Mutations at the interface of an antibody Fv with human MPRIP

The target was this segment of human myosin phosphatase Rho-interacting protein (MPRIP): KPIYGGWLLLAPDGTDFDNPVHRSRKWQRRFFILYEHGLLRYALDEMPTTLPQGTINMNQCTDVVDGEGRTGQKFSLCILTPEKEHFIRAETKEIVSGWLEMLMVYPR

The starting binder was an antibody Fv with these heavy and light chains: VH: EVQLVESGGGLVQPGRSLRLSCAASGFTFSSYAMHWVRQAPGKGLEWVSTISGSGEETYYADSVEGRFTISRDNAKNSLYLQMNSLRAEDTAVYYCAKDYPYDESYFDSWGQGTLVTVSS VL: DIQMTQSPSSLSASVGDRVTITCRASASISSYLAWYQQKPGKAPKLLIYAASTLQSGVPSRFSGSGSGTDFTLTISSLQPEDVATYYCQQYNYIPLTFGQGTKVEIK

The two are predicted to dock like this:
């Protein structure tokens, strides 16, 4: 069922990078698991049984784009859904590139 | 058992430098963000600096940015704070603090602190 | 920067009393708030994180509530060993900031 996983930094829900106050929000370290049915879930640790902090339905994803212009952060991605934007970033280019490859199959 | 032991405090003159160390044991050091928090005598707690588990992300309070440098050596399970251009207002007990669960920025374990006194 | 304001600055109460300490943030911090206990001469000890989650090993007489800007730490029945200074701390924004502390004493 899980097809990909790893640690990423997630901007707090509702962060607006055009709002200067929000740019000081602390990014949240979360362990992400992508399931083959398009559920992308994230939690405080890598155990699949840990109660998730949240989920992103990749089946509703409209785009996955480079995030640096929006976030000001290297190795960041923006996951667009009709309801909200999700911003993630990785510590290295290799990690973010792997995630981009896995997530790019979903936009419609 | 998590243990954090700070060292390197002492009496120094303004404008001088001091390097603090924190020896960590009882957990996988490289997995956790680490922090320095200070407390001036008789005063409250003040966050000083944070470093990510990998060492690639660092953050500083405005009062110390440009003067202090946080670093870590994951092979030695050690956290450091290089304090340059010290001022009287830097006088405090400096605590080493461990993040939980990995990089959430609240602190589940603290050392007992090392006193830094900056005085003429 | 997010300012954290605690009330009261100090209090004195009897053993068995219900004690309430409040912490107000200058902007919403969601539920990213921790409470610490610091006894004289000792390092702080984590009591509560995520506003209301009790840290392992902390007596159940301690509880936390609130979200957004207004938070409360409650000690349901004050014990002699609870004499300490209590601090709130937000972790939704950098820089991380603490309240100024609330000193709790026994009458």
């Amino acid at each position: 069922k899980p097809i990909y996983g790893g640690w990423l930094l997630l901007a707090p829900d509702g962060t607006d990078f055009d709002n200067p106050v929000h740019r000081s929000r602390k990014w949240q370290r979360r362990f992400f698991i992508l399931y083959e049915h398009g559920l992308l879930r994230y939690a405080l640790d890598e155990m699949p049984t840990t109660l998730p902090q949240g989920t992103i339905n990749m089946n509703q994803c409209t785009d996955v784009v480079d995030g640096e212009g929006r976030t000001g952060q290297k190795f960041s991605l923006c996951i667009l859904t009709p309801e909200k934007e999700h911003f993630i970033r990785a510590e290295t280019k290799e990690i973010v590139s792997g995630w981009l490859e896995m997530l790019m199959v979903y936009p419609r | 058992e998590v243990q954090l032991v700070e060292s390197g405090g002492g009496l120094v003159q303004p404008g001088r430098s001091l390097r603090l160390s924190c020896a960590a044991s009882g957990f996988t050091f490289s997995s956790y963000a680490m922090h320095w928090v200070r407390q001036a005598p008789g005063k409250g707690l003040e966050w000083v600096s944070t470093i990510s588990g990998s060492g690639e992300e660092t953050y500083y309070a405005d009062s110390v940015e440009g003067r202090f440098t946080i670093s870590r050596d994951n092979a030695k399970n050690s956290l450091y704070l290089q304090m340059n251009s010290l001022r009287a207002e830097d006088t405090a007990v400096y605590y080493c603090a461990k993040d939980y669960p990995y990089d959430e920025s609240y602190f589940d374990s603290w050392g007992q602190g090392t006193l830094v006194t900056v005085s003429s | 920067d997010i300012q954290m304001t605690q009330s009261p600055s100090s209090l004195s109460a009897s053993v068995g009393d219900r004690v309430t300490i409040t912490c107000r943030a200058s902007a919403s911090i969601s539920s990213y708030l921790a409470w610490y206990q610091q006894k004289p001469g000792k390092a702080p000890k984590l009591l509560i994180y995520a506003a209301s989650t009790l840290q392992s090993g902390v007596p159940s007489r301690f509880s936390g509530s609130g979200s957004g800007t207004d938070f409360t730490l409650t000690i349901s029945s004050l014990q002699p060993e609870d004499v300490a200074t209590y601090y709130c701390q937000q972790y939704n924004y950098i820089p991380l900031t603490f309240g100024q502390g609330t000193k709790v004493e026994i009458k």

The site centered on a basic stretch of the target containing Arg25, Lys26, Arg29 and Arg30. The light chain met it on the side of target Val21, His22 and Ser24. The third heavy chain loop also reached target Trp7, Leu44 and Asp45, while the second faced target Arg89 and Glu91. Numbering is sequential along each chain and follows no antibody convention.

All structures and outcomes here were computed predictions, and none was measured in a laboratory. Each mutant was made from, and compared with, the best design up to that point, called the parent sequence.

The first mutant was heavy Ser105Tyr/light Tyr93Asp. The serine had rested against target Lys26, while the tyrosine had packed against target Val21 and Arg25 and hydrogen bonded to the latter. When binding was modelled, the result was a large loss relative to the parent sequence. The Fv could not be placed reliably on the target. Crowding at heavy 105 or removal of the light chain ring could have been responsible.

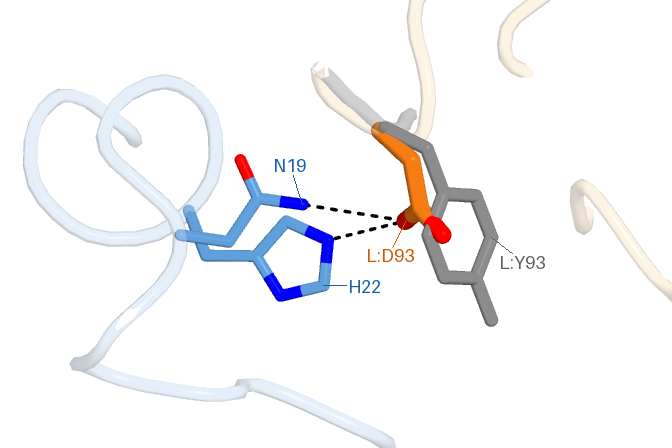
Light Tyr93Asp near target Asn19 and His22, with the old side chain overlaid in gray, the new one in orange and target residues in blue. Only one of the repeated predictions is pictured each time, with dashes for its possible hydrogen bonds; only those that persist from model to model count as bonds in the text.

Heavy Glu56Asn/light Tyr91Ala replaced a glutamate lying near the like charge of target Glu91 and a tyrosine that only grazed target Lys26. The pair was instructive because it left predicted binding about the same, and it was not kept. Heavy Asn56 hydrogen bonded to target Glu91, and new polar contacts reached target Arg29 and Arg89, but heavy Pro101 and Tyr102 lost their packing. The gains and losses may have cancelled.

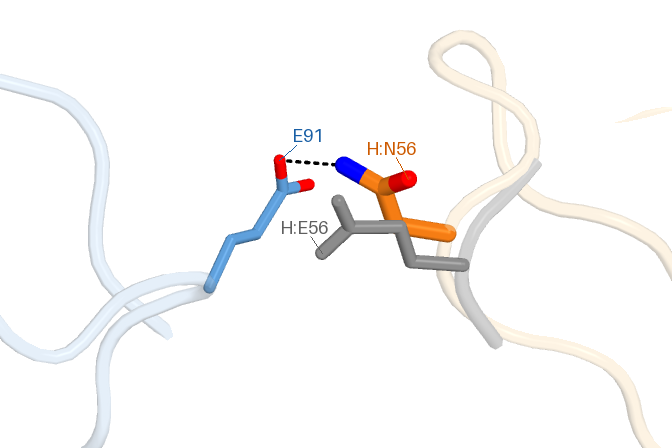
Heavy Glu56Asn beside target Glu91.

Heavy Ser105Arg/light Tyr93Val again changed the serine beside target Lys26 and the tyrosine on target Val21 and Arg25. Applied to this binder, the mutations were predicted to be highly detrimental, and no dependable complex emerged. Arginine may have brought unwelcome bulk and positive charge to the lysine, while valine, although hydrophobic, lacks the reach of an aromatic ring.

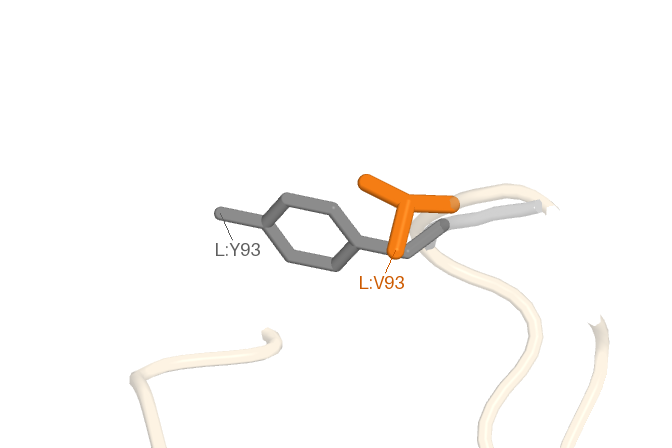
Light Tyr93Val, with the parent sequence's structure overlaid on the mutant's.

Heavy Ser105Gly/light Ile94Phe altered two residues that lay against target Lys26, the isoleucine also sharing a backbone hydrogen bond with target Ser24. As a variant of the parent sequence, this was a stronger predicted binder, and both mutations were carried forward. Light Phe94 kept both contacts, whereas heavy Gly105 scarcely reached the lysine. The ring may have offered a better surface for the lysine's hydrocarbon stem, or glycine may have relaxed the loop, but the contacts did not settle the matter.

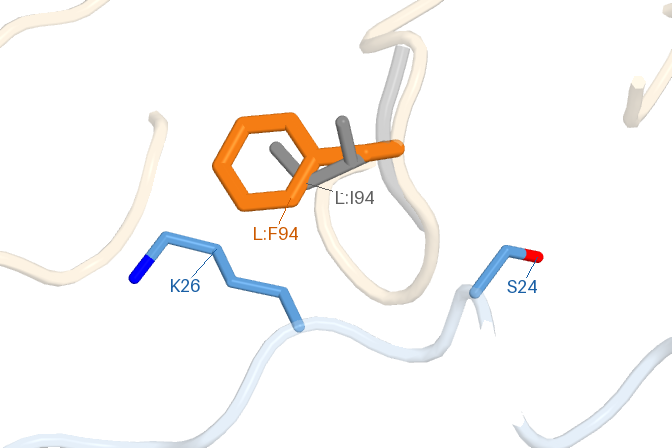
Light Ile94Phe with target Ser24 and Lys26.

Heavy Pro101Gln/Gly105Ser replaced a proline that packed against target Leu44 and the glycine at the edge of target Lys26. The prediction was a probable severe impairment. The binding orientation became uncertain. Proline may have both covered the leucine and held the loop in shape, although the return of serine could also have contributed.

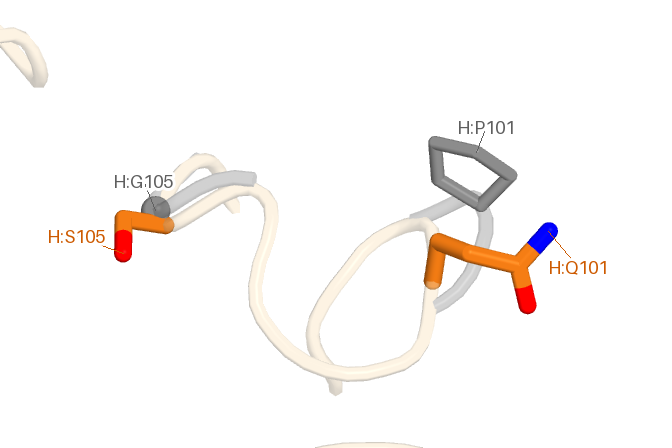
Heavy Pro101Gln/Gly105Ser, with the parent sequence's structure superimposed.

Light Ala27Lys changed a residue that had made no consistent contact with the target. Modelling of this mutant showed a loss of binding relative to the parent sequence. The lysine reached target Val21, and heavy Glu56 packed against target Glu91. These contacts did not clearly explain the loss, though a charge beside a hydrophobic valine, or two acids in contact, could have been costly.

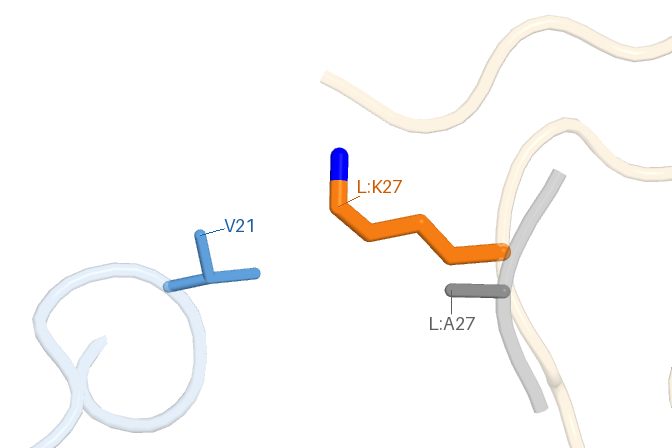
Light Ala27Lys beside target Val21.

In heavy Gly105Ser/light Tyr32Ser, the glycine had brushed target Lys26, and the tyrosine had both packed against and hydrogen bonded to target Gln28. The pair deserved attention because it greatly impaired predicted binding. No trustworthy interface remained. Serine at light 32 retained a hydroxyl but was probably too short to replace tyrosine. Again, the effect of heavy Ser105 could not be separated out.

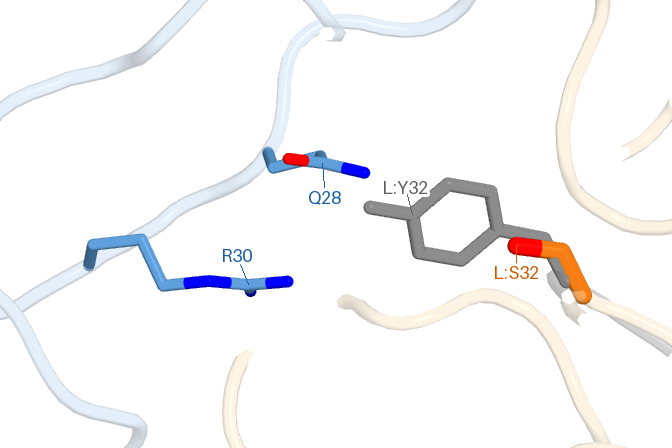
Light Tyr32Ser with target Gln28 and Arg30.

Heavy Ser31Trp enlarged a residue that had made only glancing contact with target Arg29. In this binder, the mutation was predicted to be very harmful to binding. The complex had no well-defined arrangement, suggesting that the position offered too little room for an indole ring.

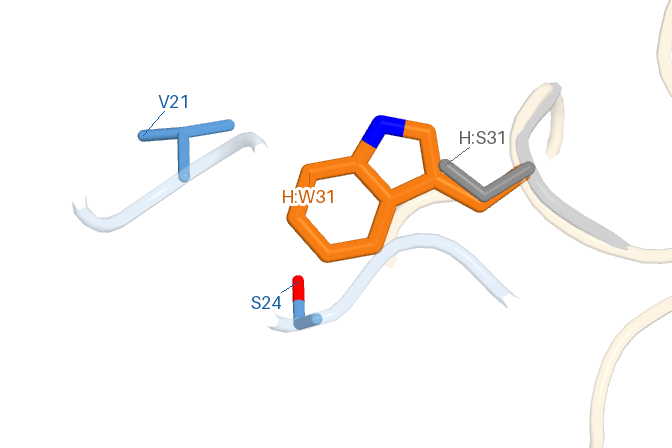
Heavy Ser31Trp with target Val21 and Ser24, the old side chain overlaid on the mutant structure.

Heavy Tyr102Trp exchanged the ring lying against target Trp7 and Asp45 for a larger one. Compared with the parent sequence, the mutant was expected to be a far weaker binder. Its position on the target was unresolved. Aromatic character alone was evidently insufficient, and the fit may have depended on tyrosine's size or hydroxyl.

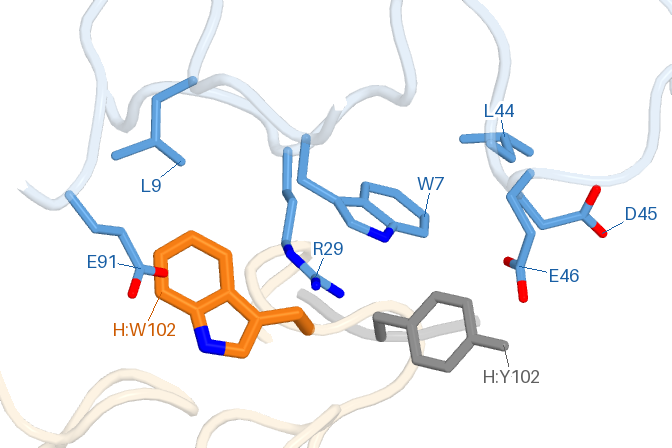
Heavy Tyr102Trp among target residues including Trp7, Leu44 and Asp45.

Light Ala27Tyr replaced the alanine that lacked any stable target contact. The prediction was a probable improvement, and this mutant became the parent sequence. The tyrosine packed against target Val21 and His22 and hydrogen bonded to target Asn19 and His22. Meanwhile, light Asn92 took over from light Tyr93 in hydrogen bonding to target Arg25. Unlike lysine, tyrosine offered a broad, uncharged face with a polar tip, which probably suited this mixed surface.

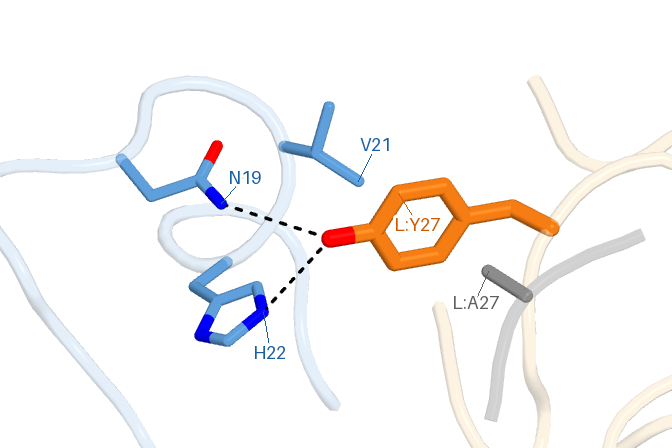
Light Ala27Tyr with target Asn19, Val21 and His22.

Light Tyr93Trp/Phe94Tyr changed neighboring rings, the first resting on target Val21 and Arg25, the second on target Lys26 with two hydrogen bonds from its backbone to target Ser24. When binding was computed, the result was a loss against the parent sequence. Light Trp93 added contact with target His22, and the third heavy loop gained contacts too, but light Tyr94 retained only one bond to target Ser24. The larger side chains may have displaced the light chain loop enough to outweigh those additions.

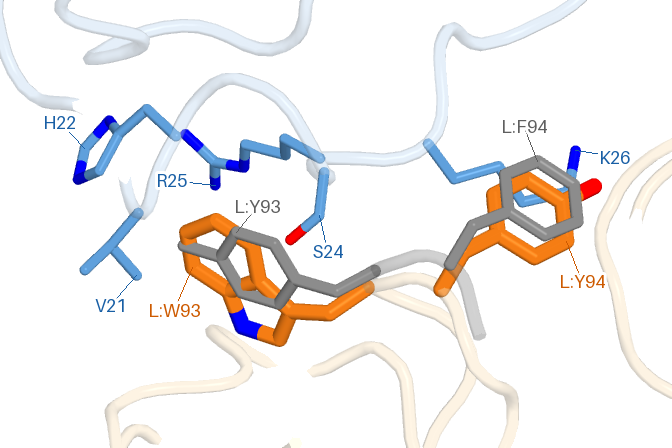
Light Tyr93Trp/Phe94Tyr with target Val21, His22, Ser24, Arg25 and Lys26.

In heavy Glu56Lys/light Asn92Asp, the glutamate had grazed target Glu91, while the asparagine had engaged target Arg25 through its side chain and target Lys26 through its backbone. The pair merited a look because it improved predicted binding, and both mutations were kept. Heavy Lys56 packed against target Glu91. Light Asp92 formed a salt bridge with target Arg25 and preserved the backbone bond. Better charge matching was the likely reason, though neither mutation was tested alone.

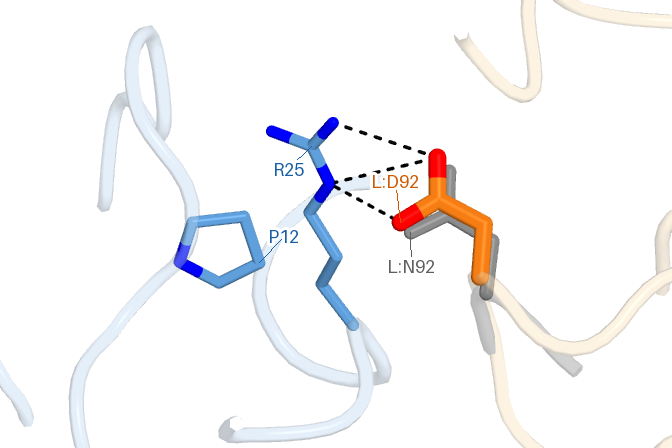
Light Asn92Asp with target Pro12 and Arg25.

Heavy Ser54Tyr/light Tyr27Asn replaced a serine hydrogen bonded to target Glu91 and the tyrosine spanning target Asn19, Val21 and His22. Applied together, the mutations were predicted to be detrimental to binding. Heavy Tyr54 packed broadly, including against target Trp7, Leu9 and Arg29, and bonded to the target backbone. Light Asn27, however, made no lasting contact, and the light chain lost interactions with target Ser24 and Arg25. Those losses probably exceeded any heavy chain gain.

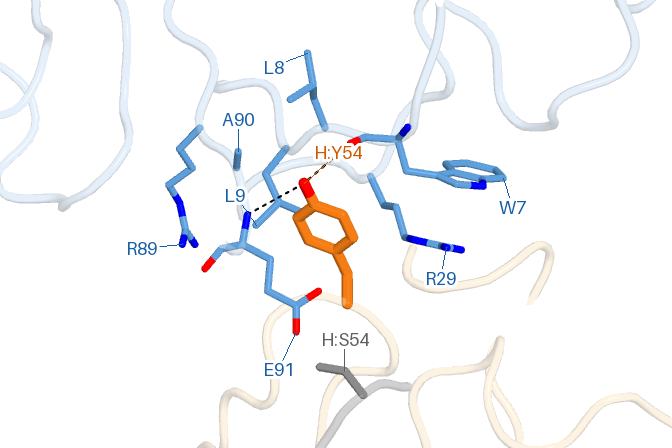
Heavy Ser54Tyr, with the old side chain overlaid, among target residues including Trp7, Leu9, Arg29 and Glu91.

Heavy Glu104Tyr/light Tyr93Asp replaced a glutamate salt bridged to target Arg30 and a tyrosine packed against target Val21, His22 and Arg25. The computed verdict was a probable large impairment. No reliable docking was obtained. Removal of the charge pair, the aromatic packing or both could have accounted for it.

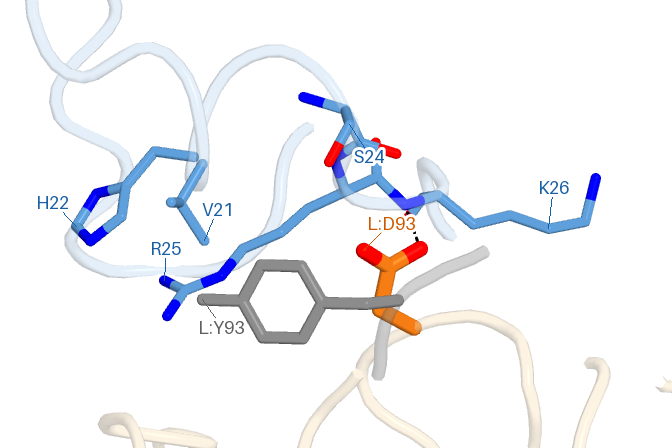
Light Tyr93Asp with target Val21, His22, Ser24, Arg25 and Lys26.

The best design carried heavy Glu56Lys/Ser105Gly and light Ala27Tyr/Asn92Asp/Ile94Phe. Its interface was modelled with confidence, and it was predicted to bind far better than the starting Fv. Its sequence was: VH: EVQLVESGGGLVQPGRSLRLSCAASGFTFSSYAMHWVRQAPGKGLEWVSTISGSGKETYYADSVEGRFTISRDNAKNSLYLQMNSLRAEDTAVYYCAKDYPYDEGYFDSWGQGTLVTVSS VL: DIQMTQSPSSLSASVGDRVTITCRASYSISSYLAWYQQKPGKAPKLLIYAASTLQSGVPSRFSGSGSGTDFTLTISSLQPEDVATYYCQQYDYFPLTFGQGTKVEIK

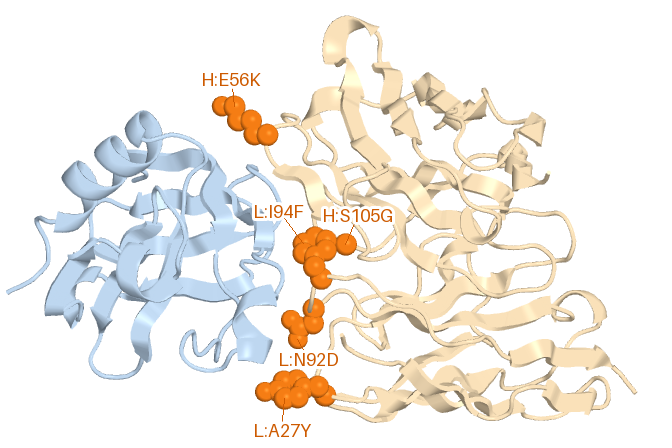
The final complex, with the target in pale blue, the binder in pale orange and side chains that differ from the start as orange spheres.

Overall, the predictions favored a binder that met the target's basic residues with acids: light Asp92 for target Arg25, heavy Asp103 for target Lys26, heavy Glu104 for target Arg30 and heavy Glu57 for target Arg89. Opposite the acidic target Glu91, the preferred design had heavy Ser54 and Lys56. Rings supplied much of the rest, with light Tyr27 and Tyr93 over target Val21 and His22, light Tyr32 at target Gln28, light Phe94 on target Lys26, and heavy Pro101 and Tyr102 against target Leu44 and Trp7. Backbone hydrogen bonds from light 92 and 94 fastened that loop to the target.

The predictions also favored small residues at heavy 31 and 105. They disfavored tryptophan at heavy 31 or 102 and lysine at light 27, each tested alone. Less directly, paired mutations argued against replacing light Tyr32, light Tyr93, heavy Pro101 or heavy Glu104, and against adding contacts at the expense of the light chain's hold on the target from Asn19 to Lys26.